# Shaping a nanobody against a Nocardia nova DUF397 protein

The starting design is a 117-residue nanobody set against a patch of strands, loops and a short helix on a DUF397 domain-containing protein from Nocardia nova. Every structure and outcome here is computed, with nothing measured in a lab.

Target: MSDMQKVDVSVWFKSTFSDHGNACVEVRICDHEVLVRDSKYVGDVAAQPMIAVRASRWHEFLETVAGRGAGGKDGLPLIDYRNDGSVSLSAGTVTLTYTRPEWDAFRDGIEHNEFDSVPSAA

Starting design: QVQLQESGGGLVQPGGSLRLSCAASGSGIDIFIAGWYRQAPGKQREPVAISISETYPEYAEPVKGRFTISRDNAQNKVYLQMNSLKPEDTAVYYCWLRERGRPEPSWGQGTQVTVSS

A model of the two together, with the target as the first chain:
């Protein structure tokens, strides 16, 4: 399964391990980047925080989330495991904060290759 | 801060077309996300179209199939082609964009679109 299906890049999607729909890491695949947002956001879509990861660096980012990377690499979002159990993802002045169950569902999806359909670097 | 200026609004008959343009001025603009909102009299403003990637725009249901968003990152312009216009499309249309790595959008001043006989 890991190598065959193209993700529907016209929609935001989330791990199948996420609890049904309310609070999760959402991902959208674009031409040259992958976007990450928080489904909990309420407000003006123009102001919704989103973090972009270059498509060529997406796999490296996923490895970091899975605990197999060094983290803090140039051009990748920073991951901060906070004392209250939440996890913050930061790029520039943009921060997304997730509960630990939301983050763990994201990691479980990574371990099941749910986010691997991103094009390689151009 | 990026400054945005819309143009192309006006009065048009039902079934007609208009093309809105939005020019972004500033140094070193790196457009991440751009879009259009509209606000009809007495209503809250609402999203119309959003361009995260030129390949995969999103549209509000009332305009799907009739409006097309596009952008030219080299010239720092965002466009909204509006076809088959209806009276309910009457509104002030606002361009917005967000630069990469920044949390807040920049907004234009708005351009009036009036669809009436």
């Amino acid at each position: 399964m890991s190598d065959m299906q193209k993700v529907d890049v016209s929609v935001w999607f989330k791990s199948t391990f996420s609890d049904h729909g309310n609070a999760c890491v959402e991902v959208r695949i674009c031409d040259h980047e992958v976007l990450v947002r928080d489904s909990k956001y309420v407000g003006d879509v123009a102001a919704q925080p989103m973090i972009a990861v270059r498509a060529s660096r997406w796999h490296e980012f996923l490895e970091t989330v899975a605990g197999r990377g060094a983290g803090g690499k140039d051009g990748l979002p920073l991951i901060d495991y906070r004392n209250d159990g939440s996890v913050s993802l930061s790029a520039g002045t943009v921060t997304l904060t997730y509960t630990r169950p939301e983050w763990d569902a994201f990691r479980d999806g990574i371990e099941h290759n749910e986010f691997d359909s991103v094009p390689s670097a151009a | 801060q990026v400054q945005l200026q819309e143009s192309g609004g006006g009065l048009v008959q039902p079934g007609g077309s208009l093309r809105l343009s939005c020019a972004a001025s500033g140094s070193g603009i790196d457009i991440f996300i751009a879009g259009w909102y509209r606000q009809a009299p007495g209503k809250q403003r609402e999203p119309v179209a959003i361009s995260i990637s030129e390949t995969y725009p999103e549209y509000a249901e009332p305009v799907k199939g009739r409006f097309t968003i596009s952008r030219d990152n080299a010239q720092n312009k965002v466009y909204l082609q509006m076809n088959s216009l209806k009276p309910e499309d009457t509104a002030v249309y606002y361009c917005w964009l967000r630069e990469r790595g920044r949390p807040e959008p920049s907004w234009g001043q708005g351009t009036q679109v009036t669809v009436s006989s």

Numbering is sequential along each chain and follows no antibody scheme. In the binder's CDR1 loop, Phe32 rests on target Leu35, Met50 and Ala52. CDR2 lies along target Arg28, Cys30 and Asp31, while framework Tyr37, Pro47 and Trp107 gather around the target helix at Val45 and Ala46. CDR3 also meets that helix and reaches target Glu33, Gln48 and Thr93.

Each round alters the reference, the best design so far, and is compared with it.

## CDR3 and CDR2 against the target's loops

If arginine 98 to tyrosine were the only difference from the reference, would binding stay the same? No, it is predicted to fall sharply. Binder Arg98 hydrogen-bonds to the backbone of target Gln48, and with tyrosine the binder has no reliable placement. A stiff ring probably cannot stand in for a long, flexible, positively charged donor.

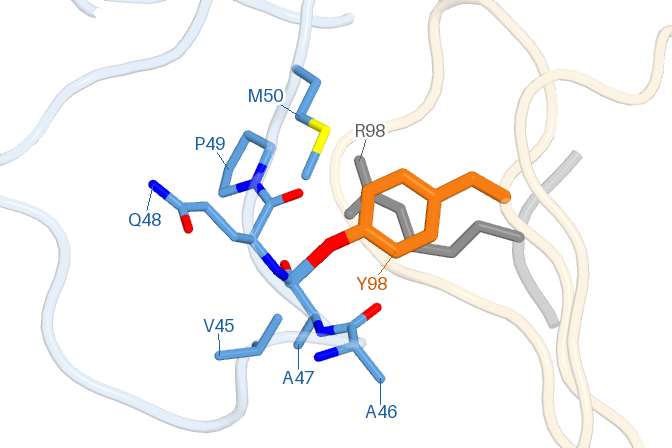
Arginine 98 to tyrosine beside target Val45 through Met50, with the old side chain gray, the new one orange and target residues blue. Each close-up shows one of several predicted models, with close polar atoms joined by dashes; the text goes by what most predictions agree on, which may be fewer bonds.

What does serine 53 to tryptophan do to affinity? It greatly lowers the predicted affinity. Binder Ser53 sits against target Cys30, whereas the tryptophan variant cannot be positioned with confidence. The large ring may simply not fit beside this loop.

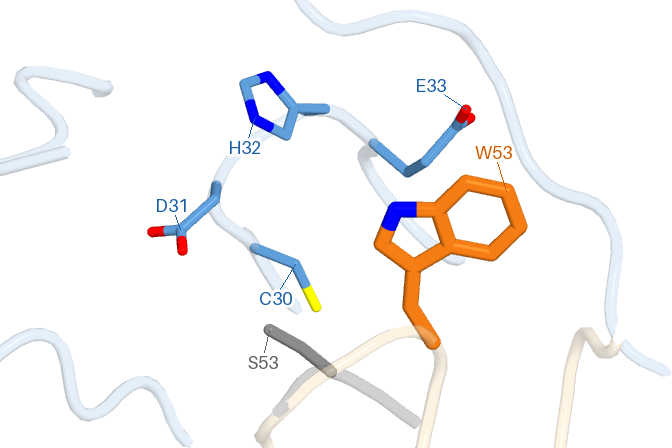
Serine 53 to tryptophan, with target Cys30, Asp31, His32 and Glu33.

What is glycine 101 to lysine likely to do to binding? Little or nothing, by the prediction. Binder Gly101 hydrogen-bonds to target Thr93 through its backbone. Lysine keeps that arrangement and also leans on target Gly92, but the added contact brings no clear gain, and the reference stands.

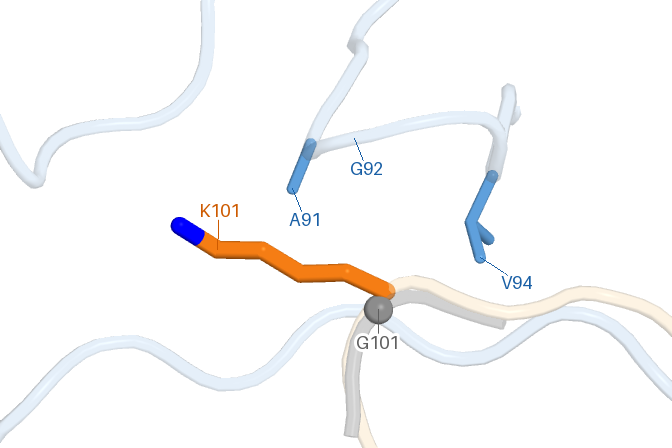
Glycine 101 to lysine, with target Ala91, Gly92 and Val94.

Would binding stay the same with arginine 98 to isoleucine and proline 103 to aspartate? No, a large drop is predicted. Binder Arg98 bonds to the target backbone, while Pro103 only grazes target Ala47, Thr93 and Val94. The variant has no dependable bound arrangement. Isoleucine's side chain cannot donate a hydrogen bond, though either change could be responsible.

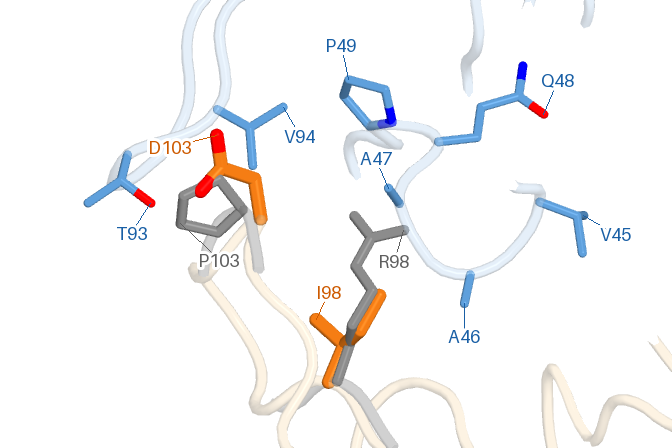
Arginine 98 to isoleucine and proline 103 to aspartate, with target Val45 through Pro49, Thr93 and Val94.

What does proline 103 to alanine alone do to affinity? It raises the predicted affinity, and this design becomes the reference. Where proline made glancing contact, binder Ala103 lies against target Val94 and hydrogen-bonds through its backbone to target Thr93. Removing the proline ring frees a backbone NH and may let the loop settle closer.

Elsewhere, binder Arg98 gains a bond to the backbone of target Ala46, and binder Ile52 moves from target Leu35 to Met50. Binder Arg45 loses its salt bridge to target Asp44, and binder Thr55 its hydrogen bond to target Asp31.

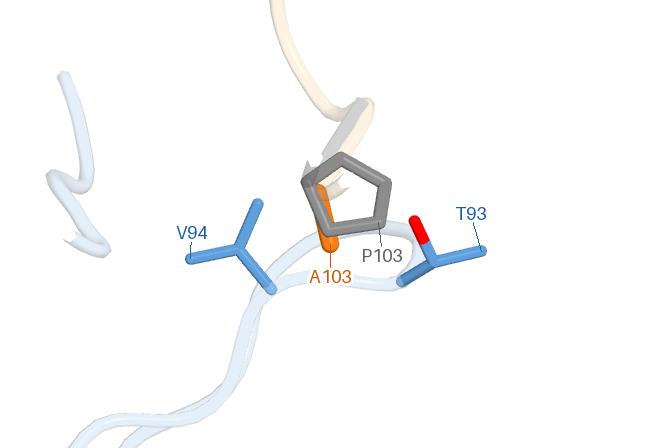
Proline 103 to alanine, with target Thr93 and Val94.

## CDR1 and CDR2 across the target's strands

What is phenylalanine 32 to tyrosine likely to do to binding? It is predicted to weaken it severely. Binder Phe32 covers target Leu35, Met50 and Ala52, and adding one hydroxyl leaves the binder's placement uncertain. This nonpolar patch probably offers that group neither room nor a partner.

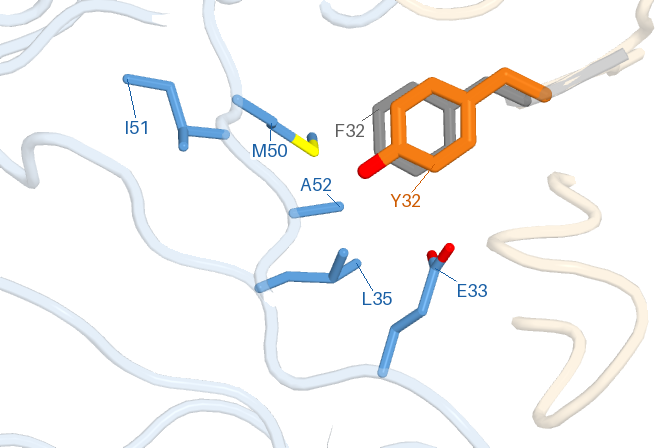
Phenylalanine 32 to tyrosine, with target Glu33, Leu35, Met50, Ile51 and Ala52.

If glutamate 58 to tyrosine were the only change, would binding hold steady? No, it is expected to decrease. Binder Glu58 forms a salt bridge with target Arg28. Tyrosine instead hydrogen-bonds to target Asp8 and Arg28, and binder Ile33 loses contact with target Met50. Neutral hydrogen bonds seem a poor exchange for the charge pair.

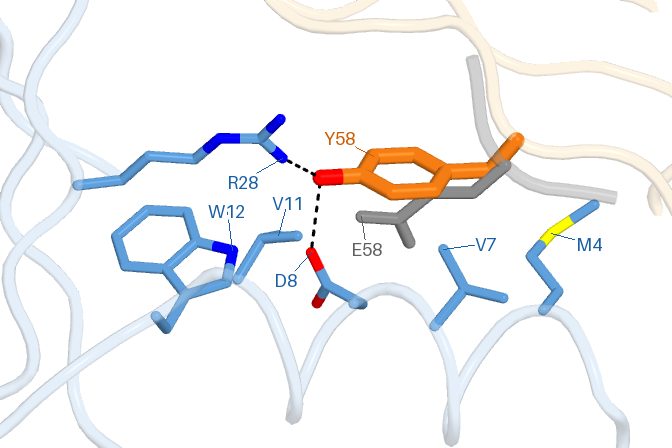
Glutamate 58 to tyrosine, with target residues including Asp8, Trp12 and Arg28.

What does phenylalanine 32 to histidine do to affinity? It lowers the modelled affinity. Binder His32 hydrogen-bonds to target Glu33 but gives up the packing on target Leu35, Met50 and Ala52. Binder Arg45, Ile52 and Thr55 recover their starting contacts, which apparently cannot make up for uncovering the nonpolar patch.

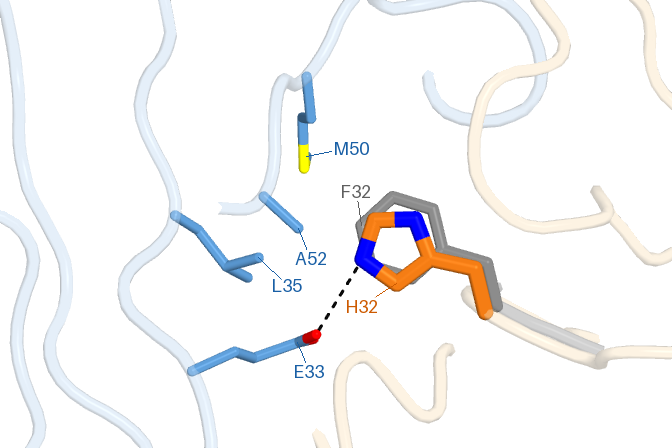
Phenylalanine 32 to histidine, with target Glu33, Leu35, Met50 and Ala52.

What are phenylalanine 32 to isoleucine and tyrosine 56 to aspartate likely to do together? Predicted binding hardly moves, so neither is kept. Binder Ile32 retains only target Ala52, and binder position 56 trades a backbone hydrogen bond to target Arg28 for contact with target Ser10. New interactions, including a salt bridge from binder Asp30 to target Arg54, may offset the lost packing.

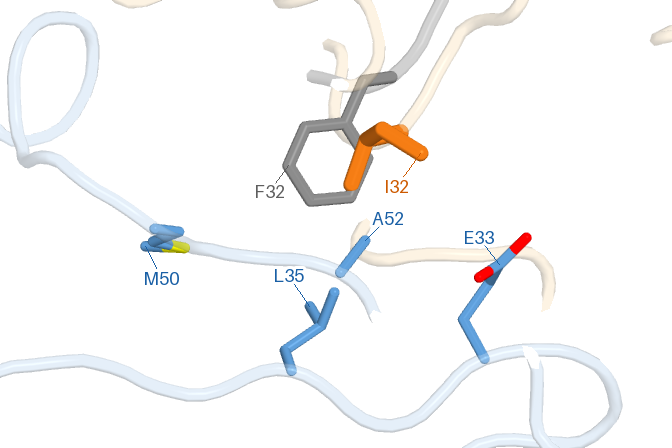
Phenylalanine 32 to isoleucine, with target Glu33, Leu35, Met50 and Ala52.

Would serine 53 to glutamate leave binding unchanged? No, predicted binding declines. In the current reference, binder Ser53 hydrogen-bonds to target Glu33. Glutamate touches target Cys30 and His32 and bonds to the nearby backbone, but brings its negative charge close to target Asp31 and Glu33. Repulsion plausibly outweighs the extra contacts.

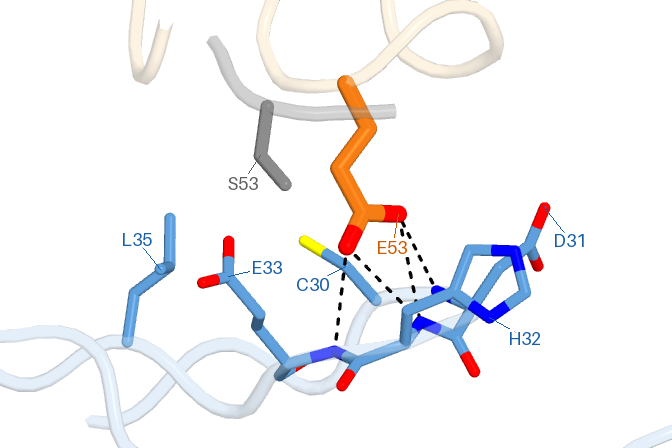
Serine 53 to glutamate, with target Cys30 through Glu33 and Leu35.

## The short helix and the acidic edge

What do tryptophan 96 to lysine and arginine 102 to valine do to affinity? Nothing meaningful in the prediction, and the reference stays. Binder Trp96 rests on target Ala46, which lysine only brushes, while binder position 102 skims target Thr93 and Val94 either way. Binder Ile33 and Ile50 now meet target Ala46, perhaps compensating for the missing ring and for binder Tyr37 releasing target Val45.

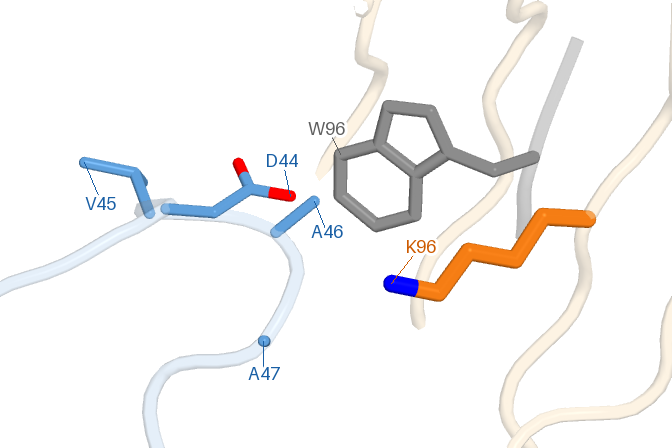
Tryptophan 96 to lysine, with target Asp44 through Ala47.

What is tyrosine 56 to isoleucine likely to do to binding? No real difference is predicted, and the change is not kept. Binder position 56 swaps its backbone hydrogen bond to target Arg28 for packing against target Cys30, while binder Ile52 leaves target Met50. The exchange looks roughly even.

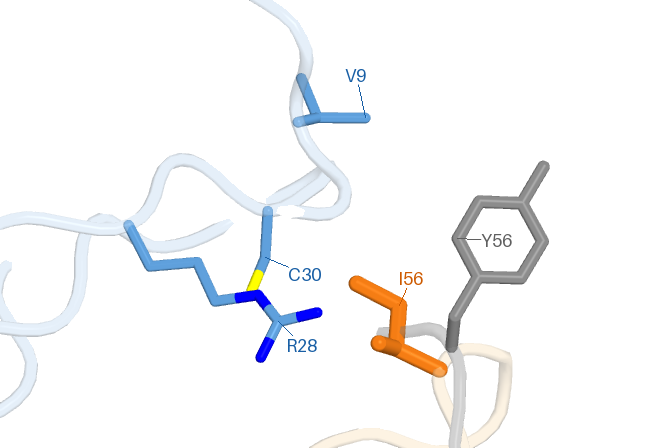
Tyrosine 56 to isoleucine, with target Val9, Arg28 and Cys30.

With serine 53 to arginine and threonine 55 to valine, would binding remain the same? No, it is predicted to drop steeply. Binder Ser53 bonds to target Glu33, and binder Thr55 lies against target Arg28 and Cys30. With both replaced, no trustworthy complex emerges. Added bulk or lost hydroxyls could be the cause.

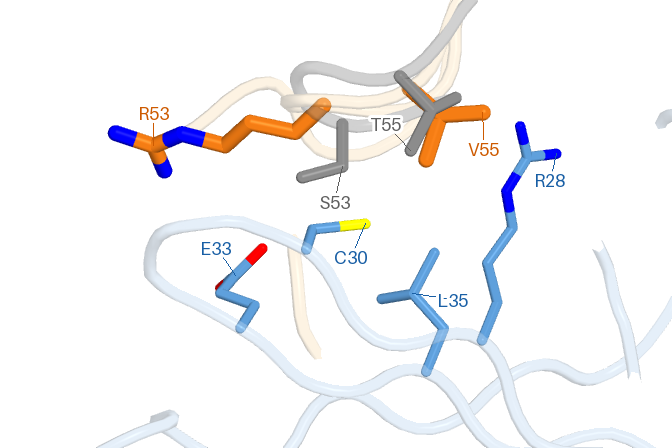
Serine 53 to arginine and threonine 55 to valine, with target Arg28, Cys30, Glu33 and Leu35.

What do serine 53 to phenylalanine and arginine 98 to glutamine do to affinity? They cut the computed affinity sharply. In the reference, binder Ser53 bonds to target Glu33 and binder Arg98 to the backbone of target Ala46 and Gln48. The variant cannot be placed reliably. Phenylalanine lacks the hydroxyl, and glutamine is shorter than arginine and uncharged, so both may contribute.

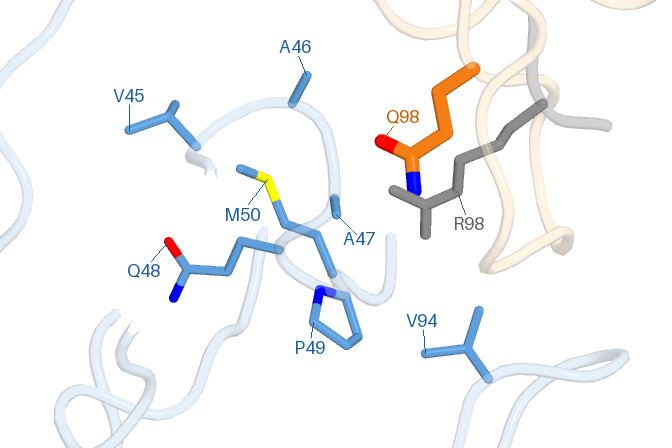
Arginine 98 to glutamine, with target Val45 through Met50 and Val94.

What is arginine 98 to lysine likely to do to binding? It is expected to make little difference, so arginine stays. Binder Lys98 reaches the backbone of target Ala46 and Gln48 just as arginine does. This suggests that the site needs a long, positive donor, which suits the partial negative charge of backbone carbonyl oxygens.

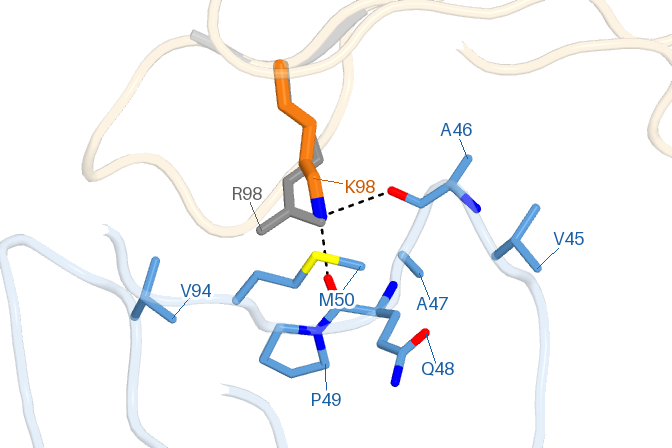
Arginine 98 to lysine, with target Val45 through Met50 and Val94.

If serine 53 to aspartate and tryptophan 96 to tyrosine were the only differences, would binding hold? No, the predicted loss is large. Binder Asp53 touches target Cys30 but lacks serine's bond to target Glu33, while binder Tyr96 keeps tryptophan's contact with target Ala46. The binder shifts, its Tyr37 losing a bond to target Val45 and its Pro105 leaving target Ala46. An acid near an acidic loop is a plausible cause, but is not tested alone here.

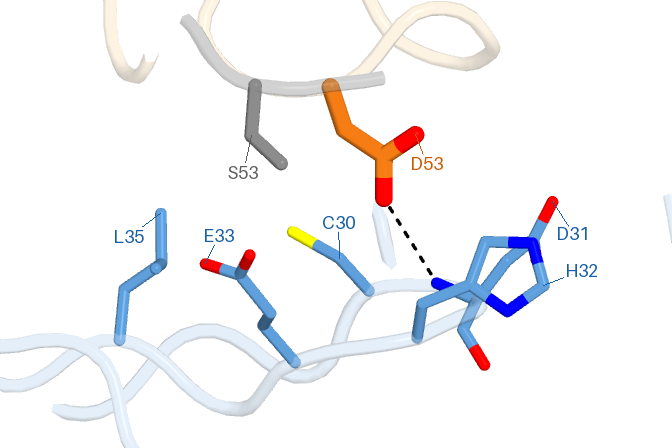
Serine 53 to aspartate, with target Cys30 through Glu33 and Leu35.

What do serine 53 to arginine and arginine 100 to valine do to affinity? They lower it in the prediction. Binder Arg53 forms a salt bridge with target Glu33 in place of serine's hydrogen bond, but the bridge from binder Arg100 is gone, and valine finds no lasting contact. Target Glu33 appears better served by the original pair.

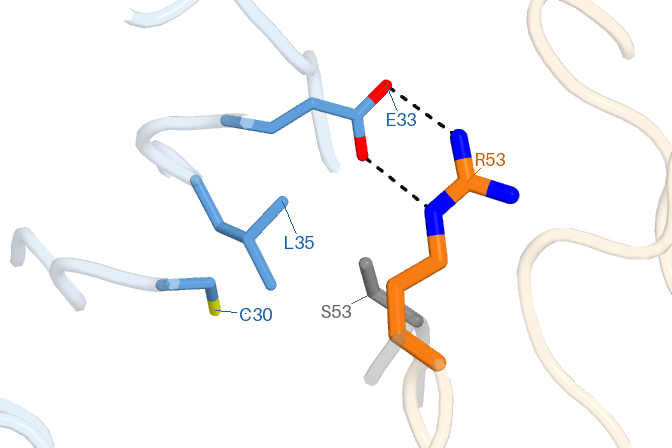
Serine 53 to arginine, with target Cys30, Glu33 and Leu35.

## The CDR3 tip and the CDR2 rim

What is glycine 101 to lysine likely to do now that the reference carries Ala103? It is predicted to strengthen binding, and this design becomes the reference. Binder position 101 makes the same backbone hydrogen bonds to target Thr93 before and after, so the contacts do not explain the gain. The same change is neutral alongside Pro103, which suggests that its value depends on the surrounding loop.

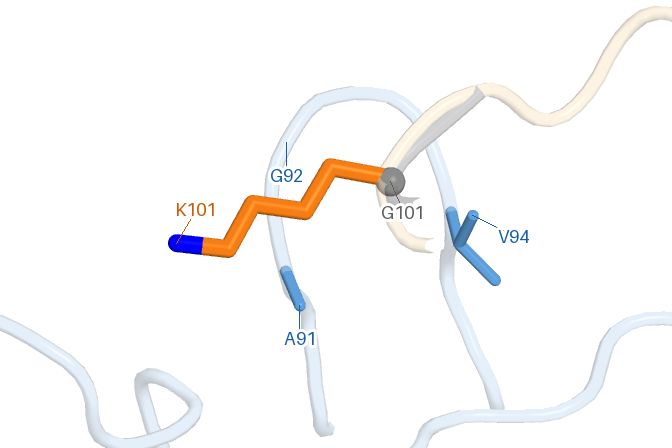
Glycine 101 to lysine, with target Ala91, Gly92 and Val94.

Would binding stay the same with tyrosine 56 to threonine and arginine 102 to isoleucine? No, it is predicted to increase, and both changes are carried forward. Binder Tyr56 grazes target Asp8 and Arg28, and threonine only the latter. Binder position 102 stays at the fringe of target Thr93 and Val94.

Nearby, binder Glu54 gains packing on target Cys30 and hydrogen bonds to target His32 and the backbone of Asp31, while binder Thr55 loses a bond to target Arg28. The benefit may come indirectly from CDR2 resettling, and neither change can be credited alone.

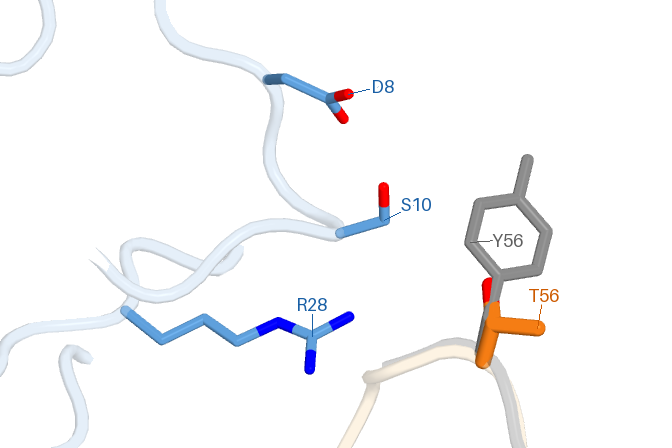
Tyrosine 56 to threonine, with target Asp8, Ser10 and Arg28.

## The whole interface

The best design overall combines proline 103 to alanine, glycine 101 to lysine, tyrosine 56 to threonine and arginine 102 to isoleucine. Its predicted binding is far better than the starting design's, and its interface is modelled with confidence.

Final design: QVQLQESGGGLVQPGGSLRLSCAASGSGIDIFIAGWYRQAPGKQREPVAISISETTPEYAEPVKGRFTISRDNAQNKVYLQMNSLKPEDTAVYYCWLRERKIAEPSWGQGTQVTVSS

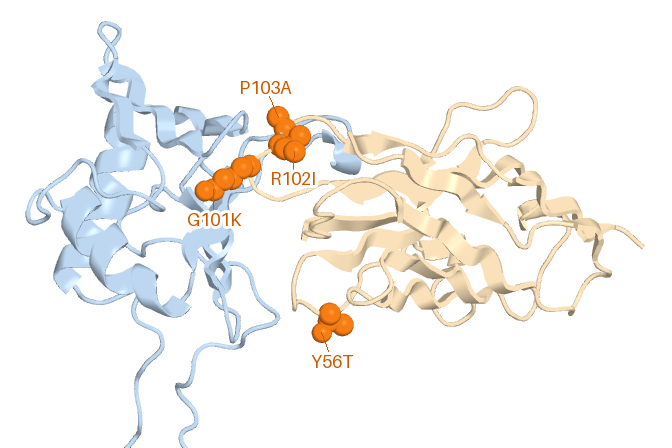
The final complex, with the target pale blue, the binder pale orange and side chains that differ from the start as orange spheres.

The predictions favor a nonpolar side chain at binder position 32, over target Leu35, Met50 and Ala52. Phenylalanine suits it, isoleucine is tolerated alongside a second change, and the more polar tyrosine and histidine are best avoided. At binder position 98 they favor arginine or lysine, reaching the backbone of target Ala46 and Gln48.

Binder position 53 does best as a small, neutral serine, sharing target Glu33 with binder Arg100. Every design with a bulky or charged replacement there fares worse. Binder position 58 favors glutamate over tyrosine opposite target Arg28. Binder Tyr37, Pro47 and Trp107 hold the target helix in the final model, though no round tests them.

At the CDR3 tip, the predictions favor alanine over proline at binder position 103, together with lysine at 101, both bonding through their backbones to target Thr93. Binder Thr56 and Ile102 are favored as a pair. Overall, they favor preserving the central packing and charge pairs while adjusting the loops at the edge of the interface.